Substitutions in a minibinder against ribosomal protein uL10

The target was the bacterial large ribosomal subunit protein uL10.

Target sequence: MEHVSREPRPEKVAAVELLTEKFNKANSIYLTDFSGLSVEDITELRRQFRAKDVEYLVVKNTLAQRGAQNAGHEGMMPYLVGPIAVALGYDDPAEPARVIAEFRKSHDKPEVKACIIEGDVLPGSEADSIAKWPSRDQLLASLVGSLNSPLSGLVMSLSGLPRKLVYALNAIREKKETQA

Starting binder sequence: DDEAQEELKAVEKDPDFRRRLIELLREARENGMSDDELERKIMILMFKSWIKYRRARQEAERRRRGGGGEEQ

Folding the sequences together gives this model.
Amino acid sequence: MEHVSREPRPEKVAAVELLTEKFNKANSIYLTDFSGLSVEDITELRRQFRAKDVEYLVVKNTLAQRGAQNAGHEGMMPYLVGPIAVALGYDDPAEPARVIAEFRKSHDKPEVKACIIEGDVLPGSEADSIAKWPSRDQLLASLVGSLNSPLSGLVMSLSGLPRKLVYALNAIREKKETQA
Amino acid sequence: DDEAQEELKAVEKDPDFRRRLIELLREARENGMSDDELERKIMILMFKSWIKYRRARQEAERRRRGGGGEEQ
């Protein structure tokens, strides 16, 4: 048996399984083109992502395609071409976009090719707008304030809310005020 | 910042958002949802409603500016 080709390696299987887990766990996925970033730039970008608990992975496209298919994210498949790194958000879906927008103040890359948020595929051009979306704390504070405002009309829509749910919303507000 | 706050207020007034928020709060009570999980789900709901609002606003603005566009 001459010129025997290598057998498929278990490491590719494990890599696909890991990506599948990450894609299932993430509530936001940003597909980025990092072409033109130096190793120093990518290292700094990873550091900035880590500071916000965002994971940034350079991926092999064929493995990422398998992981995306397994996780039911078929809408991201067309964007897995060329040099791709994936930003994975596990909390605030806008946070990866904010890190990218900040980094791009001094760099022309990375370019966001697509945003996948809770299964919805958005064009990469939306990333700048997403970066401006308020933080979790700001959103909750605004929402709780609107529940108490007669001008918003929100109180009328929620007039039948059970007392337990009103307590839950107030507890969220009180926690945010204490932590501020 | 001001633009984001204006858009946020528009999301908070949206009847679809309010209906879905009431449903989420009822689910949270029925399933004993933790505060952290509820906060996260509210954040996601607001974000999705905002994307819908922005797309509808951009489409309406495009129609006004291009009223004589292709067939007009």

Every structure and every effect on binding described here was computed, and none was measured in an experiment.

In the first trial, E39D was predicted to leave the binder less able to bind the target. Binder E39, in helix 3, had formed salt bridges with target R136 and K176 and rested against L140 and I172. Aspartate still touched R136 and L140, but it paired with target K164 instead and lost I172. It carries the same charge on a side chain one carbon shorter, so reach probably mattered.

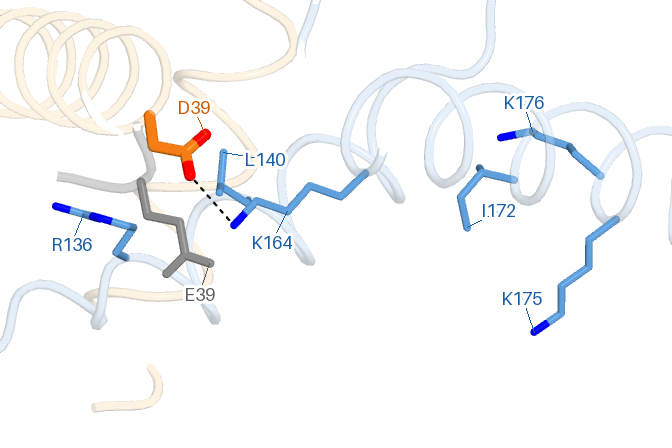
E39D, with the old side chain in gray, the new one in orange, and target residues including R136, L140, K164 and K176 in blue. Here and below, any dashes link polar atoms that lie close in one sampled model; the text follows the consensus of the predictions, so the two can differ.

Against the best design so far, still the starting one, A4F tied on predicted binding. Binder A4, in helix 1, had only grazed target K132 and W133, whereas phenylalanine lay against W133 and P134. Elsewhere, binder E12 lost its hydrogen bond to the backbone of target L143, which may have offset the added packing. The substitution was not kept.

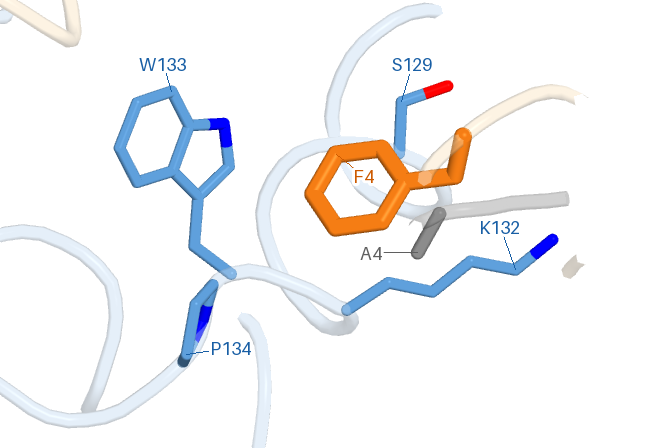
A4F beside target K132, W133 and P134.

For F47L, the prediction was essentially no change in binding. The ring of binder F47, in helix 3, had filled a hydrophobic patch formed by target P93, I117, I130 and W133. Leucine reached only P93 and W133, while binder M43 gained contact with target L139. A smaller nonpolar side chain apparently sufficed, but with no advantage to the change, F47 stayed.

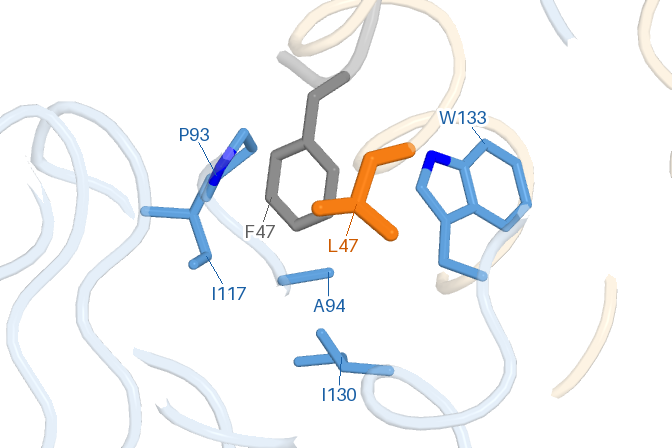
F47L among target P93, I117, I130 and W133.

The D36E variant was predicted to associate with the target less readily than the starting design. Binder D36, in helix 3, had made a salt bridge with target R136. Glutamate found no steady partner, and binder E12 stopped packing against target L143. The longer side chain may have put its charge in a less useful place.

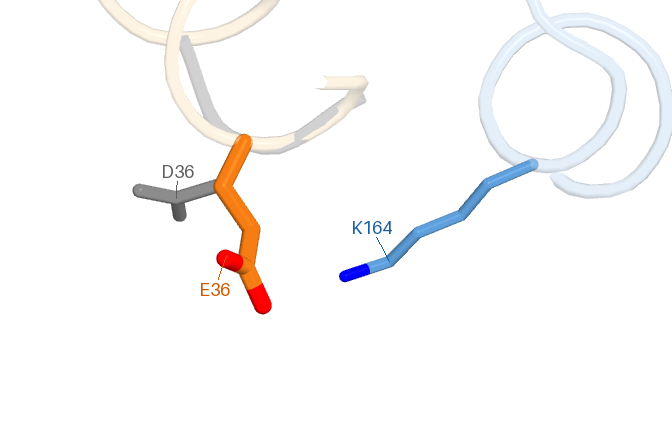
D36E near target K164, with the old binder laid onto the new pose.

R54A was expected to leave the binder far less able to bind. Binder R54, further along helix 3, had formed a salt bridge with target E126, which alanine cannot do. Losing that pair was a plausible cause, but the variant could not be placed reliably on the target, so its contacts were unknown.

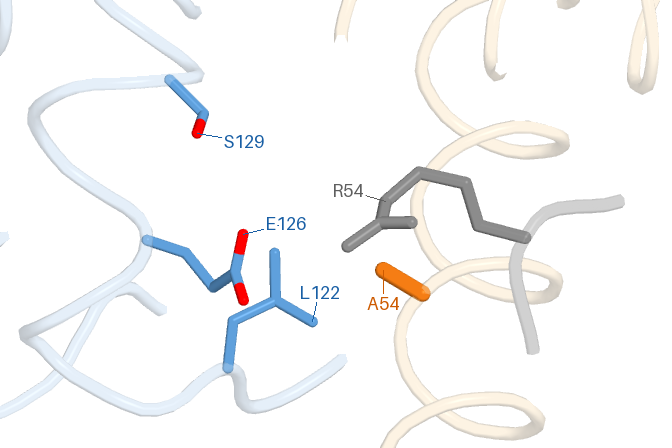
R54A with target L122, E126 and S129.

Against the best design so far, E12M/I22F/R40K lost on predicted binding. Binder E12, in helix 1, had hydrogen-bonded to target S142 and the backbone of L143. Binder I22, in helix 2, had leaned on target L161, and binder R40, in helix 3, had only brushed the surface. Methionine cannot replace glutamate's hydrogen bonds, but the modelled complex was uncertain, and no single substitution could be blamed.

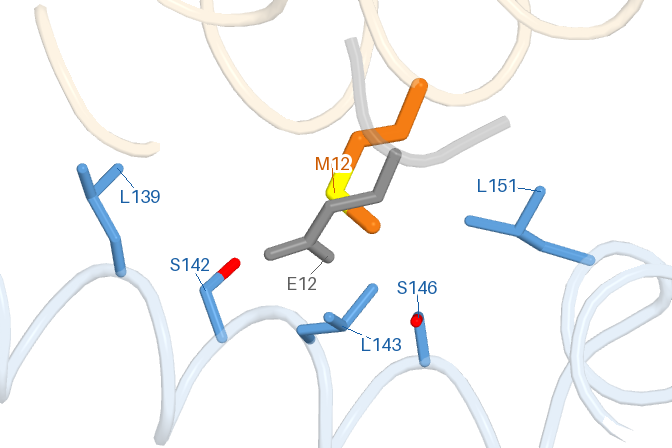
E12M near target L139, S142, L143 and S146.

The prediction for R55G was weaker binding. Binder R55 had made only glancing contact with target L122 and P123, and glycine made no lasting contact. So small a change at the interface hardly explained the result. Glycine favors helices poorly, however, and may have loosened this part of helix 3.

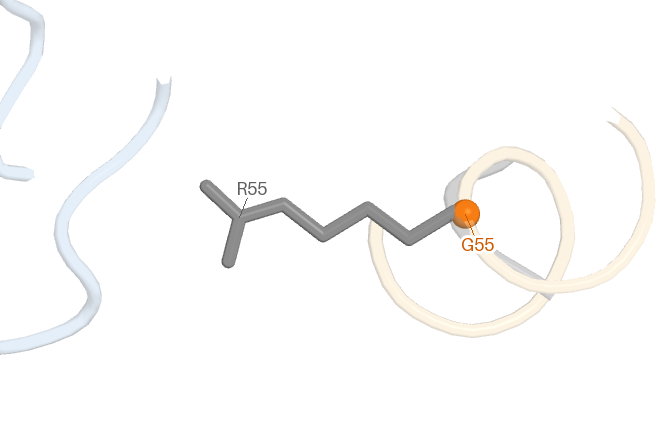
R55G, with the old binder overlaid on the new pose and no target residue close enough to draw.

The K13R/M43L/I44M variant was predicted to associate more readily than the starting design, and it became the best design so far. Binder position 13, in helix 1, had no steady target contact before or after. In helix 3, M43 had touched target D92, P93 and R136, whereas L43 lay against R136, L139 and L140. Binder M44 kept the contact that I44 had made with target E118 and added N27 and P93. Binder K48 also gained a salt bridge with target E118, and binder M46 and I51 reached target W133 and I130, respectively, although binder D36 lost its bridge to target R136. Leucine settling among target leucines, with flexible methionine covering P93, suggested a better nonpolar fit, but no substitution was tested alone.

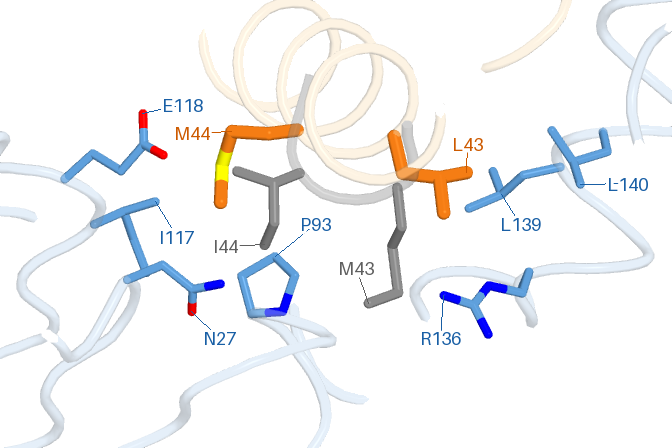
M43L/I44M with target N27, P93, E118, R136, L139 and L140.

E71D, made on this new design, was expected to leave it about as able to bind. Binder position 71 sat in a loop near the chain's end, where neither acidic residue held on to the target. E71 was retained.

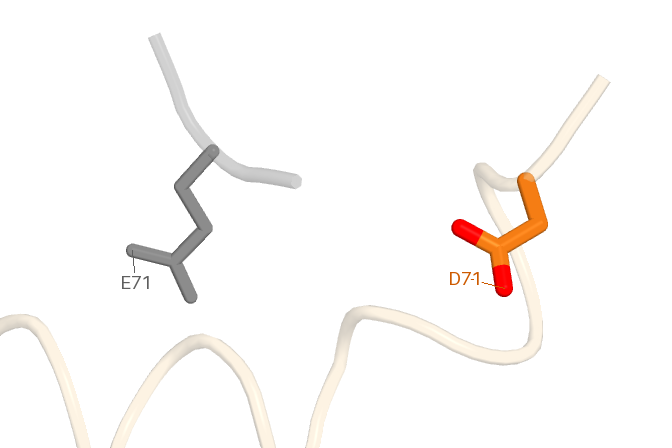
E71D, with the old binder laid onto the new pose and no target residue within drawing range.

Against the best design so far, F17L lost heavily on predicted binding. Binder F17, in helix 2, had pressed against target L143, and leucine made no steady contact. Binder E12 also lost its packing against target S142 and L143 and its hydrogen bond to the L143 backbone. The ring's size may have been needed both to reach L143 and to keep neighboring contacts seated.

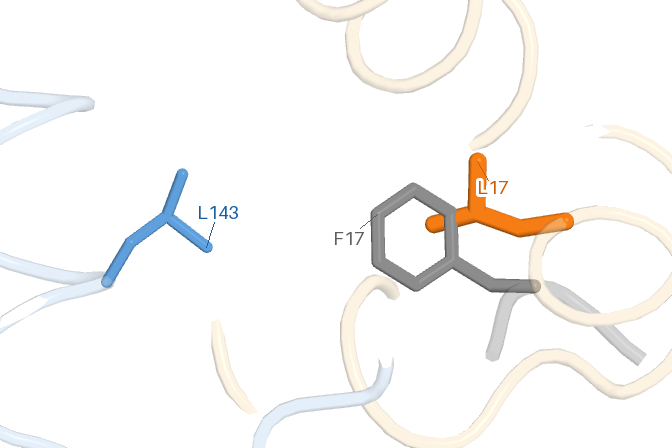
F17L beside target L143.

For R54Q, the prediction was much weaker binding. In this design, binder R54 had touched and hydrogen-bonded to target S129. The shorter, uncharged glutamine found no steady partner, while binder I51 lost target I130 and binder F17 lost target L143. Together with R54A, this suggested that the site needed arginine's length, its charge or both.

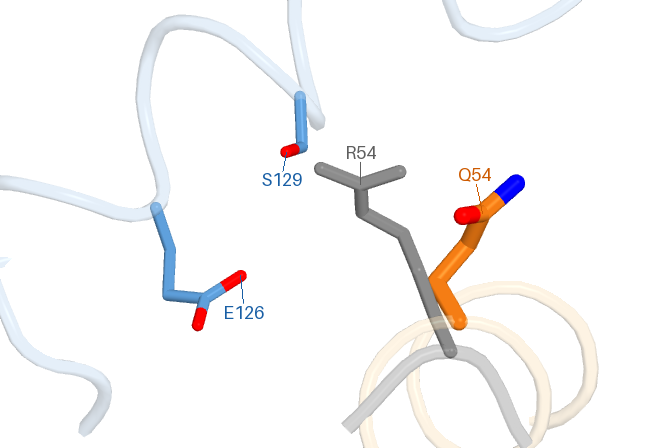
R54Q with target E126 and S129.

The L38V variant was predicted to associate more readily than the best design so far and was carried forward. Neither leucine nor valine at this helix 3 position held a steady target contact in this comparison, and the binder gained none elsewhere. The contacts did not explain the improvement.

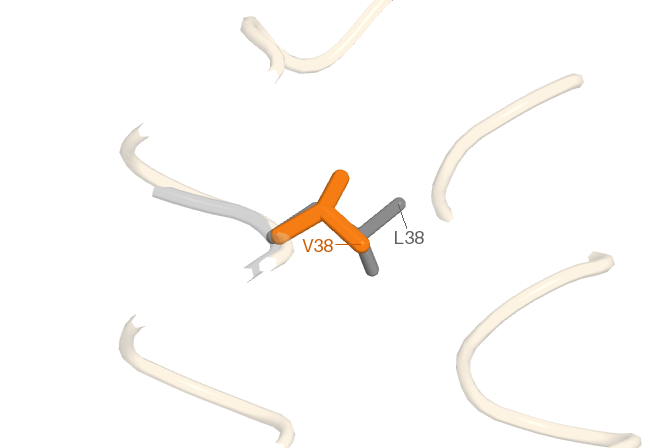
L38V, with the old binder overlaid on the new pose and no target residue near enough to show.

E12D was expected to leave the binder far less able to bind. Binder E12 had hydrogen-bonded to target S142 and the L143 backbone, whereas aspartate touched and bonded to target S146 alone. The binder shifted, and its L8 came away from target L139. The shorter acid probably could not span the distance to the original partners.

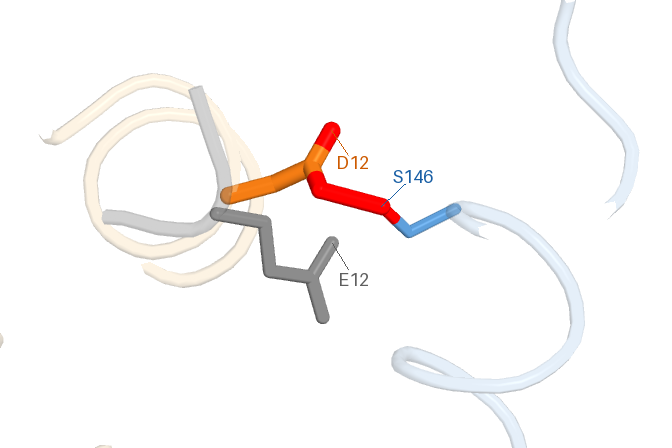
E12D beside target S146, with the old binder laid onto the new pose.

Against the best design so far, E39Q lost by a wide margin on predicted binding. Glutamine still touched target L140, but the salt bridge with target R136 became a hydrogen bond. The binder moved, losing contacts that included its K48 bridge to target E118. Because glutamine is nearly the size of glutamate, the missing charge was the likely cause.

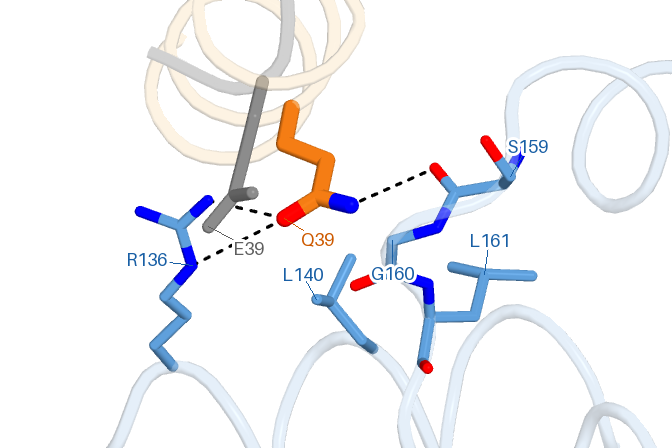
E39Q with target R136, L140, S159 and L161.

The prediction for E39L was much weaker binding. Leucine lay against target R136 but could not form glutamate's salt bridge, and binder positions 39 and 43 both lost target L140. With aspartate, glutamine and leucine all faring worse, position 39 appeared to need negative charge and reach together.

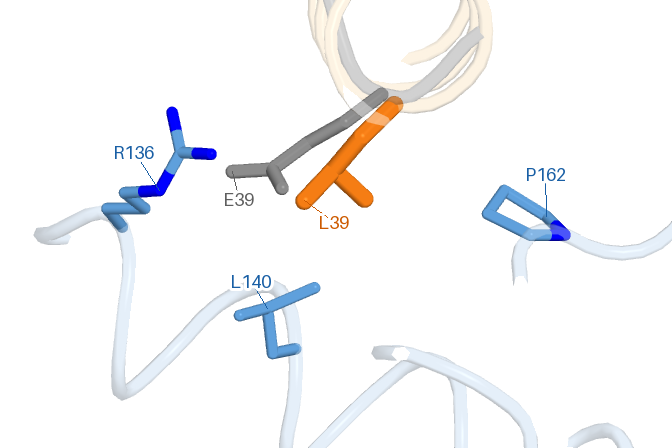
E39L near target R136, L140 and P162, with the old binder overlaid on the new pose.

The E59A variant was predicted to associate about as readily as the best design so far. Binder position 59, in helix 3, made no steady target contact with either side chain, and alanine suits a helix, which probably made the change harmless. It was not kept.

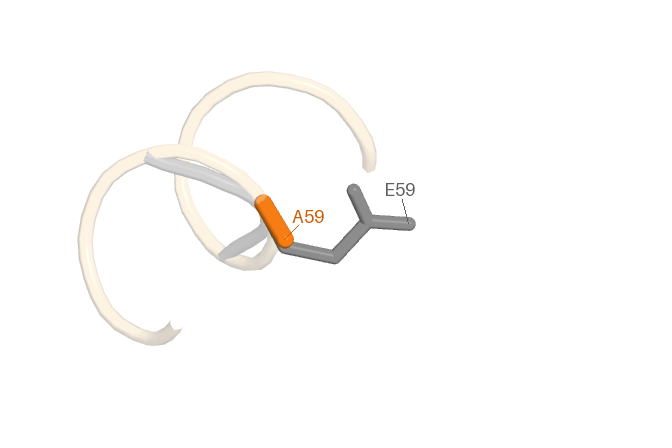
E59A, with the old binder laid onto the new pose and no target residue close enough to draw.

A4T was expected to leave the binder better able to bind, and it was carried forward. Binder A4 had lacked a steady contact in this design, while threonine nestled against target W133 and P134 with no losses elsewhere. Phenylalanine had reached the same residues without benefit, so touching them was not enough. A compact side chain may have fitted with less disturbance, although the two substitutions were made on different designs.

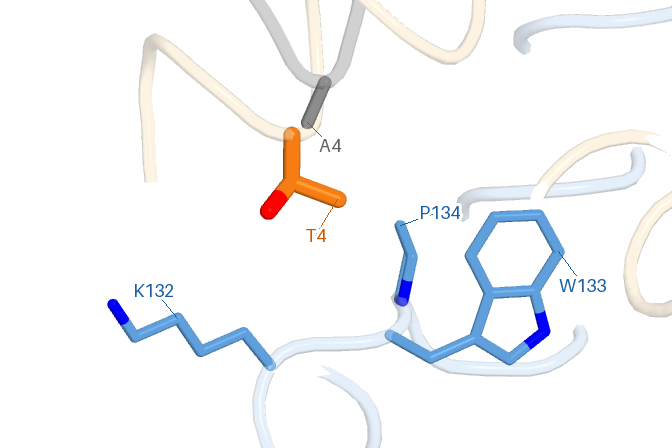
A4T beside target K132, W133 and P134.

Against the best design so far, E39Q/R40N/L43M lost heavily on predicted binding. Binder Q39 hydrogen-bonded to target R136 where E39 had formed salt bridges with R136 and K164. Binder N40 also bonded to R136, whereas R40 had only skimmed target D91. Methionine at binder position 43 left target L139 and L140 for D92 and P93. E39Q had been very costly alone and might account for the loss, leaving the other substitutions' effects unresolved.

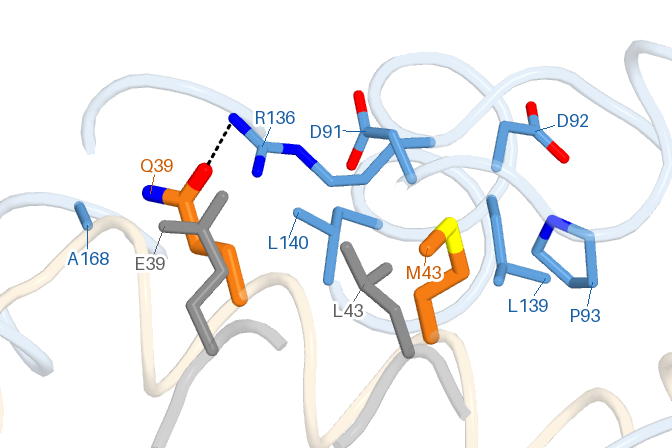
L43M and E39Q with target D92, P93, R136, L139 and L140.

The best design overall carried A4T/K13R/L38V/M43L/I44M. It was predicted to bind far better than the starting design, and its interface was modelled with confidence.

Final binder sequence: DDETQEELKAVERDPDFRRRLIELLREARENGMSDDEVERKILMLMFKSWIKYRRARQEAERRRRGGGGEEQ

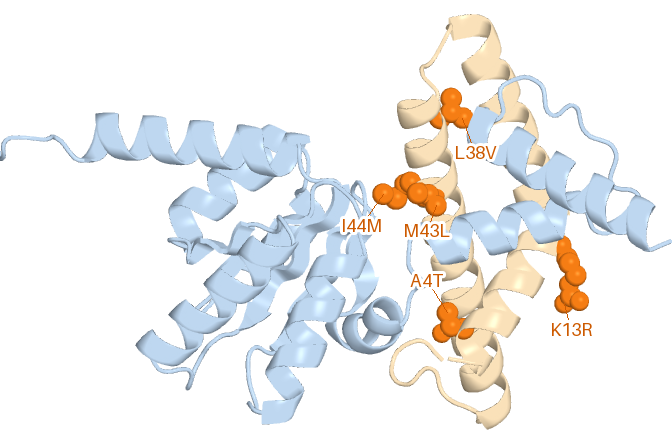
The whole final complex, with the target in pale blue, the binder in pale orange and the side chains that differ from the start as orange spheres.

The predictions favored a binder that covered the target's nonpolar surface with hydrophobic side chains. Binder L8, L43 and M46 lay along the stretch containing target W133, L139, L140 and L143, while binder M44, F47, W50 and I51 covered the region around target P93, I117, L122 and I130. Phenylalanine was strongly preferred to leucine at binder position 17, against target L143, though position 47 accepted either. Threonine was favored at binder position 4 and valine at 38, which touched target P162 in the final model.

Around that core, the predictions favored long, charged binder side chains: E12 for target S142 and the L143 backbone, E39 for target R136 and K164, and R54 for target E126 and S129. The changes to avoid were shortening either glutamate, removing the charge at 39 or 54 and, at least in the starting design, lengthening D36 or putting glycine at 55. Binder positions 59 and 71, which made no steady contact with the target, tolerated the substitutions tried but gained nothing from them.